The target is a DUF5050 domain-containing protein from Clostridium, or possibly one domain of it: MKVDGTQKQKLSNFSVNSFVPYSGQILAFNSSDNNNLYSIDLKDLSTKRLEVMNGEDMKIFNGTIYFINVTNNRHLSKMTVDLATPKVSFNDFSDYEVNE

The starting binder is a nanobody of 121 residues: DVQLQESGGGSVQAGGSLTLSCTASGLIFDSDIMGWYRQAPGKERELIATIGIRGITLYKDSVQGRFIITRDNTGDNTKSTVTLQMNRLKPEDTAVYYCNTLTYDGESETWGQGTRVTVSS

Modelled complex:
Amino acid sequence: MKVDGTQKQKLSNFSVNSFVPYSGQILAFNSSDNNNLYSIDLKDLSTKRLEVMNGEDMKIFNGTIYFINVTNNRHLSKMTVDLATPKVSFNDFSDYEVNE
Amino acid sequence: DVQLQESGGGSVQAGGSLTLSCTASGLIFDSDIMGWYRQAPGKERELIATIGIRGITLYKDSVQGRFIITRDNTGDNTKSTVTLQMNRLKPEDTAVYYCNTLTYDGESETWGQGTRVTVSS
């Protein structure tokens, strides 16, 4: 089926600095778009920019998503992603927290 | 139980190629997303390539264009083979390479022994 400009965004010039599987999709920091946060649906390659940010080195540990927040002095940060809304919330770890 | 065996690693000069293979024994469904990870000395294991439903792939930018993940569609769902063709290898590709399925939260509890790749300049 032909896809036109009214459908979901398709994968185009998409490079990622880091990515993790999450809730049946892939979450990624898109190197081709200023490391903004995207979701990627592997069933049809549709993509959605979830949040304007500048993140690197995404990981999941014990159900929590961690990343380096380049915009905020490369502090270690964690985030919560609700793909249905969608909604992204994140907090930088303070100077008092030790990255383990 | 699913068991994972990686193979095909070795030493190669920069610019060379290697093909890694992953044999998964046990129940592996065509709908599972499979991935290759690597762990360089002193670093955490990182996801570098995935292959999922209908053969759709995604690559980390540091390997895109050089690495190719493929999946062998056998008729026997008790065994599955996932392959990583690595071309134009660089010293920074030196790592132990692992394959696995991707879980809901991106965590996996079972890992194989991995296969070591060393790229000399």

The site consists of target strands carrying the nonpolar F19, P21, I26, I40 and L45, bordered by loops carrying V16, G24, L42 and K43. At the start, binder L47, T50 and L58 gather around target F19, binder I33 and I56 lean on target L42, and binder L102 covers target P21. Binder K60 and D61 hydrogen-bond to the backbone of target N17 and V16. Numbering runs sequentially along each chain and follows no antibody scheme.

All structures and outcomes here are computed predictions, not measurements. Edits are to the binder, and each variant is made from, and compared with, the best design so far.

Problem: Should I expect R54G with L102I to boost binding?

Solution: No, expect about the same binding, so neither edit is kept. In CDR2, R54 only grazes target K43 and has little to lose. In CDR3, isoleucine rests on target P21 just as leucine does, a conservative nonpolar exchange.

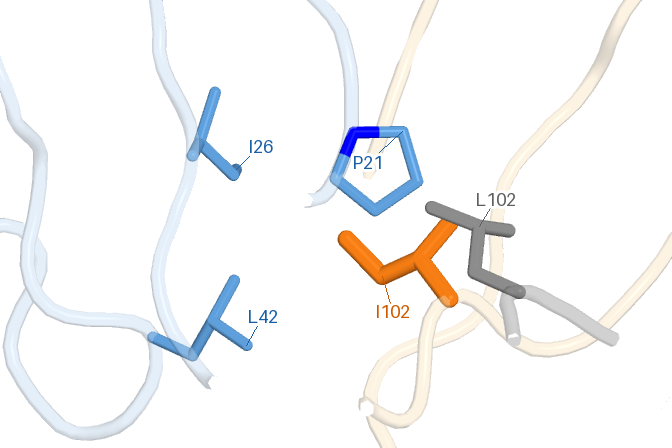
L102I is shown near target P21, I26 and L42, with the old side chain gray, the new one orange and target residues blue. Dashes in these pictures mark polar contacts in a single prediction; some don't hold up in repeat predictions, and the text doesn't count them.

Problem: What consequence do I56V and L58N have for binding?

Solution: Predicted binding becomes far weaker, and the variant is dropped. Beforehand, I56 touches target L42, K43 and L45, while L58 sits against target F19, I26 and I40. Afterward, the binder cannot be placed reliably. Shrinking one nonpolar side chain and making the other polar may undermine the hydrophobic center of the interface.

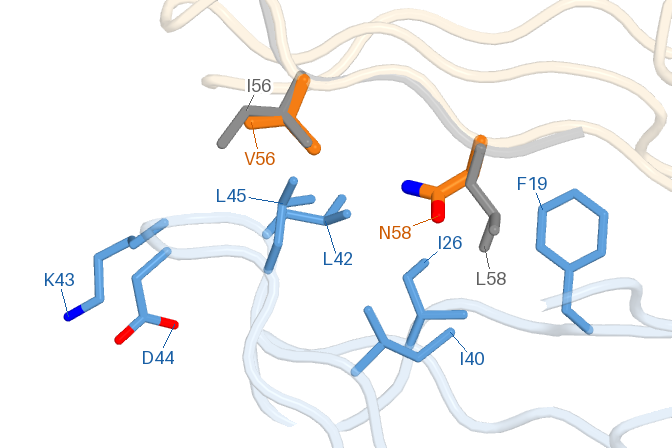
L58N and I56V are laid onto the earlier pose, near target F19, I26, I40 and L42.

Problem: Choose one label for Y59I with E107Y: beneficial, detrimental, or neutral.

Solution: Strongly detrimental, by prediction, so both are discarded. Binder Y59 only brushes target V16 and F19, and E107 hydrogen-bonds to the backbone of target N62. The variant has no dependable bound structure, leaving the cause uncertain.

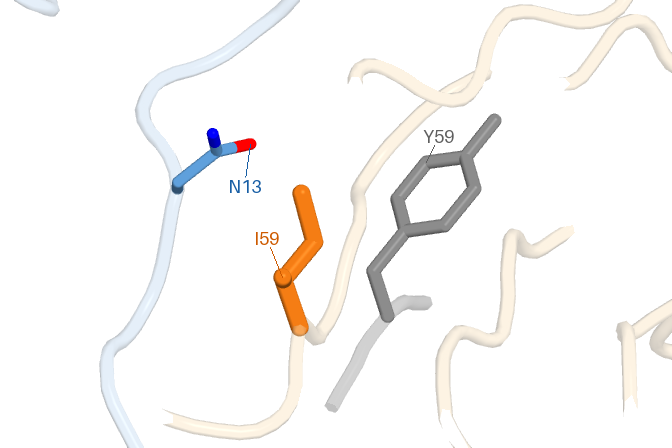
Y59I is shown with target N13.

Problem: Does the variant with I56W and L102Q retain less affinity than the best design so far?

Solution: No, it is predicted to hold more, and both edits carry forward. W56 keeps target L42 and L45 and trades K43 for Q9, while Q102 stays on target P21. The binder shifts, bringing L47 to target P21, D61 to target N17, and L58 from target I26 to V16. The larger ring, the polar amide or the new seating could each contribute.

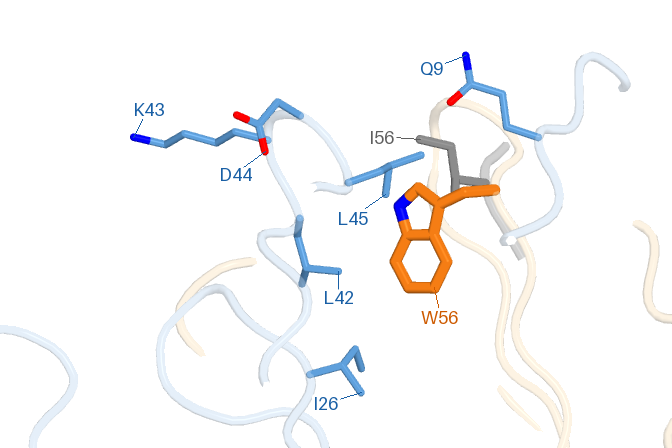
I56W is shown with target Q9, L42, K43 and L45.

Problem: Should I expect R54G with Y104H to strengthen binding?

Solution: No, expect a decline, and neither is kept. In the best design so far, Y104 hydrogen-bonds to the backbone of target G24 and lies against target G24, L42 and K43. The smaller histidine merely skims G24 and L42. Position 54 is peripheral either way, so losing tyrosine is the likelier cause.

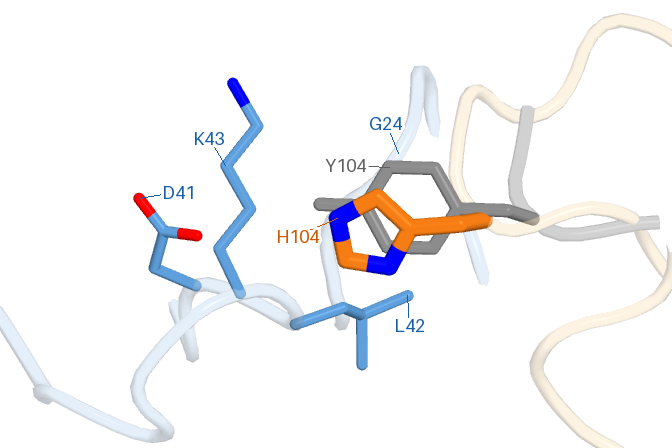
Y104H is shown with target G24, L42 and K43.

Problem: What do T50W and L58Y do to binding?

Solution: Modelled binding becomes far weaker, and the pair is dropped. T50 and L58 both press on target F19, with L58 also reaching target L11 and V16. No reliable arrangement emerges for the variant, perhaps because the bulky aromatic rings crowd the space around F19.

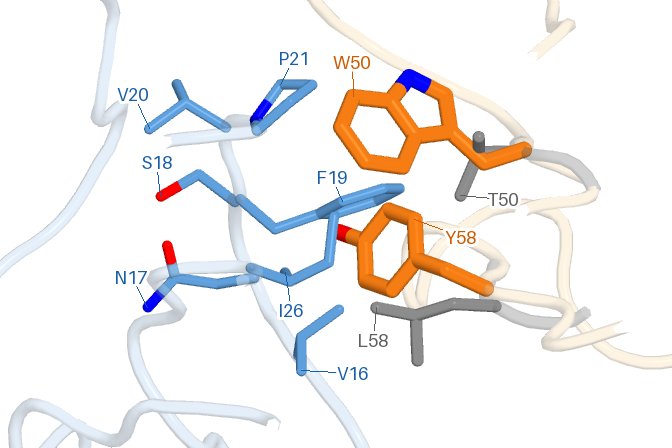
L58Y and T50W are laid onto the earlier pose, near target V16, F19 and P21.

Problem: Is I33W with Y104G beneficial, detrimental, or neutral?

Solution: Detrimental in the prediction, so it is set aside. In CDR1, position 33 moves from target L42 to P21, which binder L47 no longer reaches. G104 preserves a backbone hydrogen bond with target G24 but has no side chain to cover L42 and K43. Both edits take packing away from target L42, a plausible cost.

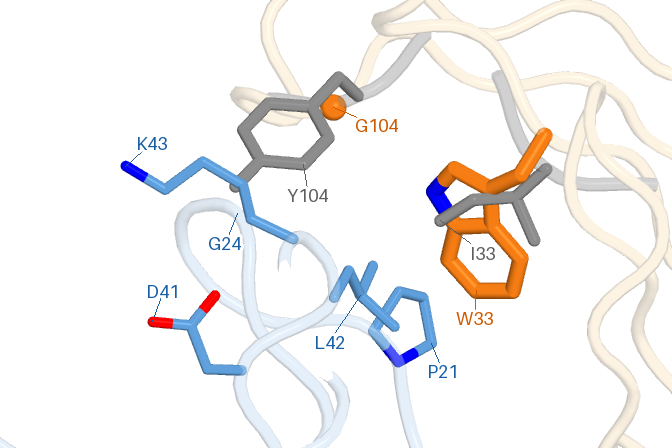
Y104G and I33W are shown with target P21, G24, L42 and K43.

Problem: Does the variant with L58I and Q102L retain less affinity?

Solution: Yes, it is expected to retain less and is not kept. I58 holds target L11 and F19 but exchanges V16 for I40. L102 meets target P21 as glutamine does, while binder Y104 loses target L42. Isoleucine branches nearer the backbone than leucine and may fit less well, though either edit could be responsible.

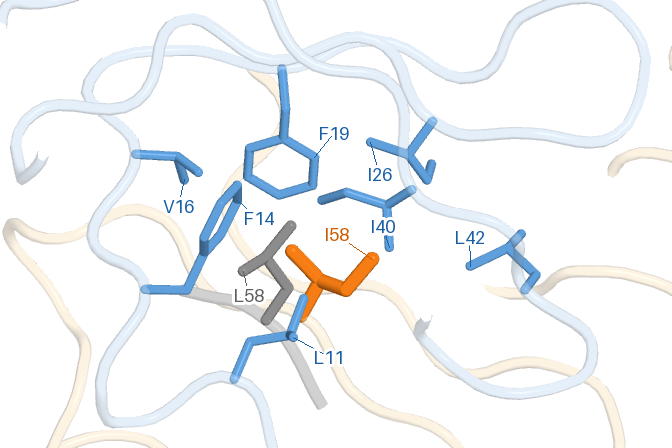
L58I is shown with target L11, V16, F19 and I40.

Problem: Should I expect a boost from R54Q with L58I?

Solution: No, expect a steep decline, and both are discarded. Position 54 stays marginal, and I58 touches the same target L11, V16 and F19 as leucine, so local contacts explain little. The binder does shift: Q64 gains a hydrogen bond to target S15, while L47 leaves target P21 and D61 stops resting on target N17.

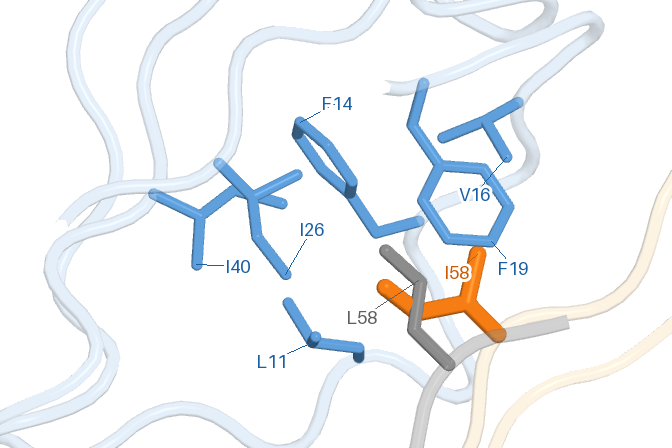
L58I is shown with target L11, F14, V16 and F19.

Problem: What consequence do I33L and G52N have for binding?

Solution: Predicted binding becomes stronger, and this is now the best design so far. L33 spans target P21 and L42, where isoleucine reaches only L42. Position 52 has no lasting contact before or after. The binder resettles and W56 gains target I40, so broader nonpolar packing may explain the gain.

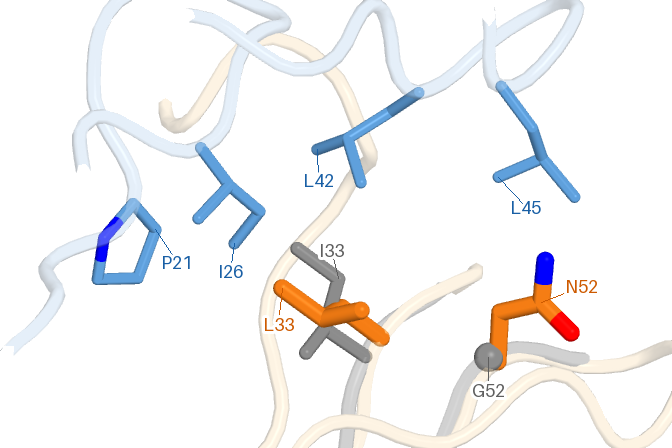
I33L and G52N are shown with target P21, I26, L42 and L45.

Problem: Choose one label for R54N with L58I: beneficial, detrimental, or neutral.

Solution: Strongly detrimental, as computed, and neither stays. N54 grazes target K43, where arginine has no regular contact. Position 58 goes from target V16 and F19 to F19, I26 and I40. As the binder moves, W56 loses target I26 and I40, although N52 bonds to the backbone of target L42. Repeated losses with different partners suggest that L58I is costly.

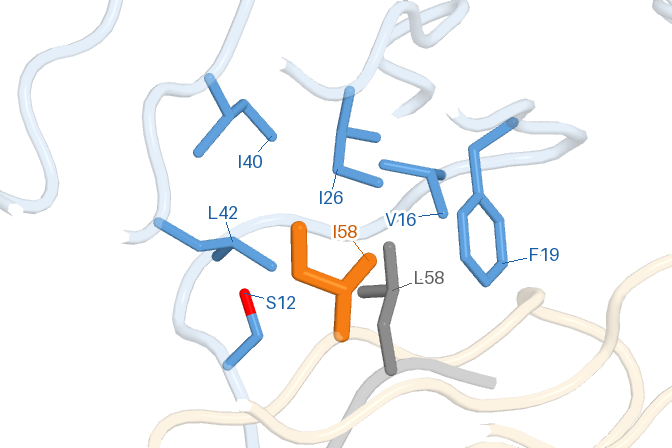
L58I is shown with target V16, F19, I26 and I40.

Problem: Does the variant with D32Y and W56V retain less affinity than the best design so far?

Solution: No, predicted affinity is about the same, and the edits are not adopted. Position 32 makes no lasting contact. V56 keeps target L42 and L45 but gives up I26 and I40. In the shifted complex, L58 picks up target I40 and N52 bonds to the backbone of target L42, which may offset the missing ring.

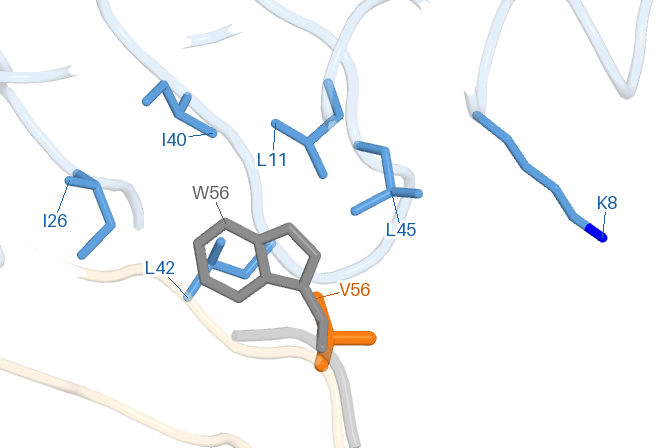
W56V is shown with target I26, I40, L42 and L45.

Problem: Should I expect W56N with E107F to boost binding?

Solution: Yes, a boost is predicted, and both edits carry forward. N56 gives up target I26 and I40, still touches L42 and L45, and hydrogen-bonds to the L42 backbone. The binder shifts so that N52 bonds there too and L58 reaches target I40, while L33 leaves target L42. Position 107 has no persistent contact either way. Small amides plausibly suit this exposed backbone, although E107F may also contribute.

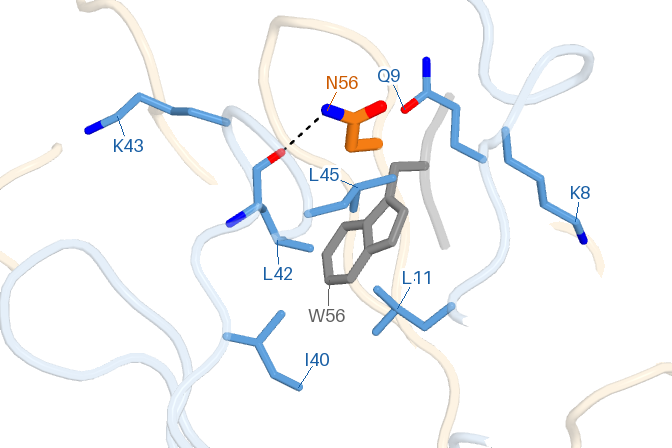
W56N is shown with target I40, L42, K43 and L45.

Problem: How do F29S and D105E affect binding?

Solution: Modelled binding is essentially unchanged, and the best design so far stands. Neither position engages the target consistently, before or after, which may be why even replacing phenylalanine with serine is tolerated.

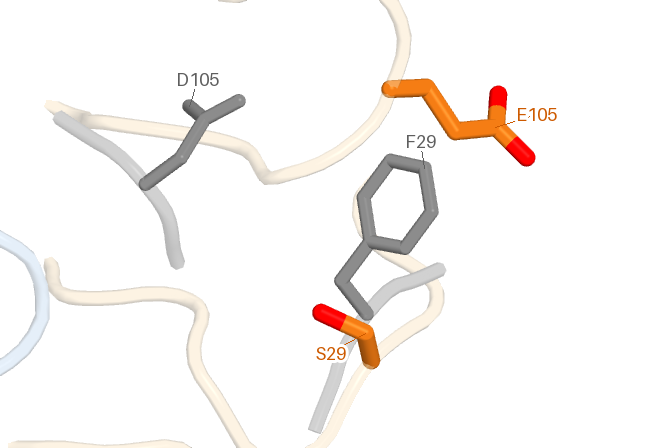
D105E and F29S are shown with the old binder laid onto the new pose and no target residue close enough to draw.

Problem: Which label fits N56W with D105E: beneficial, detrimental, or neutral?

Solution: Detrimental, by prediction, so the pair is dropped. W56 regains target I26 and I40, but positions 52 and 56 lose their hydrogen bonds to target L42, and L58 leaves target I40. E105 only brushes target S23 and is tolerated in the previous variant, which points toward the tryptophan.

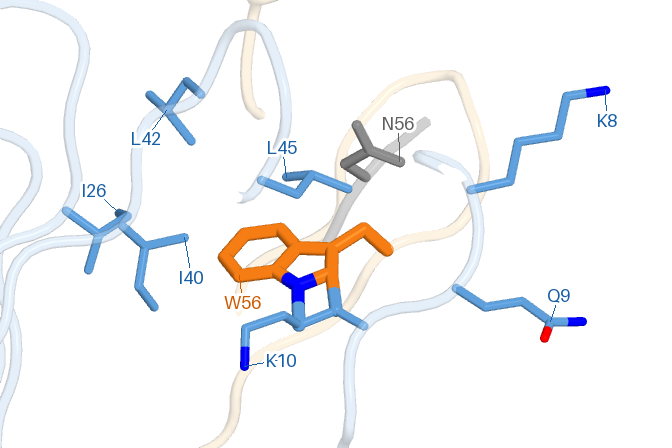
N56W is shown with target I26, I40, L42 and L45.

Problem: Does the variant with I53T and N56W retain less affinity?

Solution: Yes, its computed affinity is lower, and it is set aside. Position 53 has no stable contact with either side chain. W56 again adds packing on target I26 and I40 while the bonds to the target L42 backbone disappear, apparently an unprofitable trade.

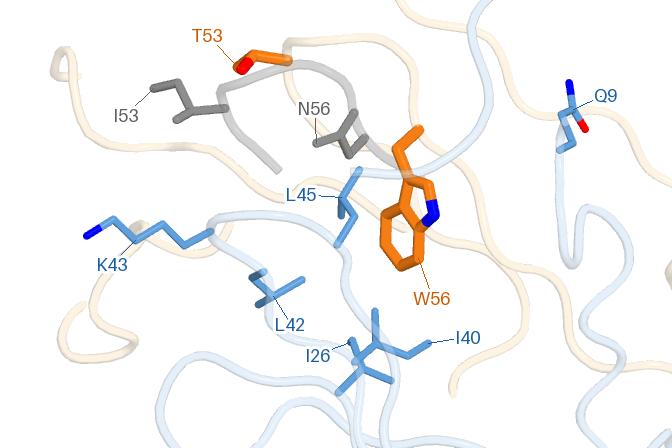
N56W and I53T are shown with target I26, I40, L42 and L45.

Problem: Should I expect D32N with N56W to improve binding?

Solution: No, expect little change, and neither is kept. W56 lies on target I26, I40 and L45, and the bonds to target L42 vanish again, while binder L33 and Y104 settle against that leucine. Position 32 stays out of regular contact. The added Y104 packing or the removed negative charge might compensate, but the contacts do not settle it.

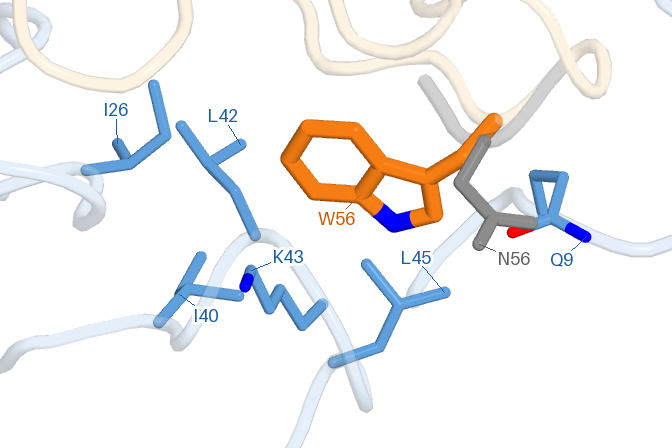
N56W is shown with target Q9, I26, I40, L42 and L45.

Problem: What consequence do I53T and Q102L have for binding?

Solution: Predicted binding becomes far weaker, and both are discarded. Position 53 still has no lasting contact, and position 102 still meets target P21, although binder L47 loses that proline. This hardly explains so large a drop. Each edit also appears in another losing variant, so neither can be singled out.

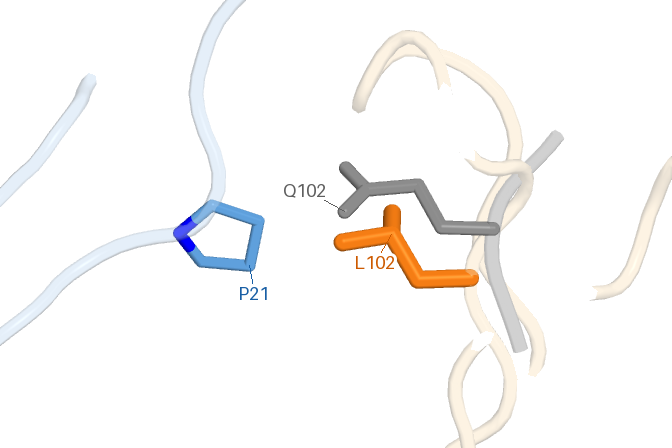
Q102L is shown with target P21.

The best design overall carries I33L, G52N, I56N, L102Q and E107F, and is predicted to bind far better than the start, with a confidently modelled interface: DVQLQESGGGSVQAGGSLTLSCTASGLIFDSDLMGWYRQAPGKERELIATINIRGNTLYKDSVQGRFIITRDNTGDNTKSTVTLQMNRLKPEDTAVYYCNTQTYDGFSETWGQGTRVTVSS

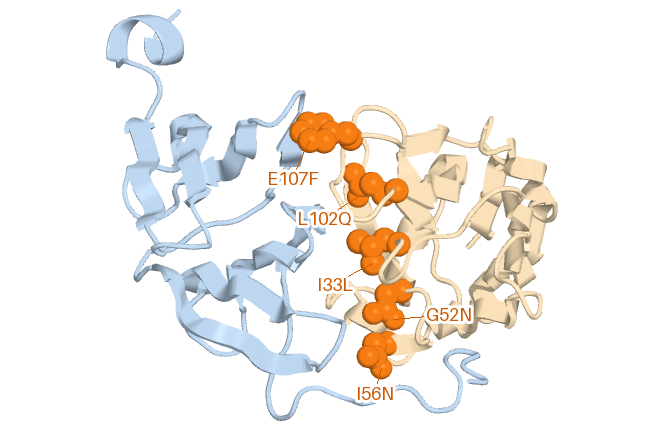
The final complex is shown with the target pale blue, the binder pale orange and side chains that differ from the start as orange spheres.

For this target, the predictions favor a closely fitted nonpolar center with hydrogen bonds to the backbone around it. Binder L47, T50 and L58 surround target F19, and L58 also reaches target V16, I26 and I40. Keep leucine at 58: every variant with isoleucine, asparagine or tyrosine there fares worse, though always alongside another edit. Be wary of bulk at 50 as well.

At target L42, the favored binder has asparagines at 52 and 56 that bond to the backbone. Nonpolar residues are workable at 56, but restoring tryptophan never improves on asparagine. Around target P21, the predictions favor leucine at 33 and glutamine at 102, and variants returning 102 to leucine lose ground for reasons the contacts leave unclear. Tyrosine at 104, beside target G24, appears preferable to histidine or glycine.

The favored design also keeps its framework contacts, with E44 against target K59, K60 bonded to target N17, and D61 bonded to target V16 and S31. Avoid pairing Y59I with E107Y, and expect little from binder positions 29 and 32, which make no lasting contact with the target.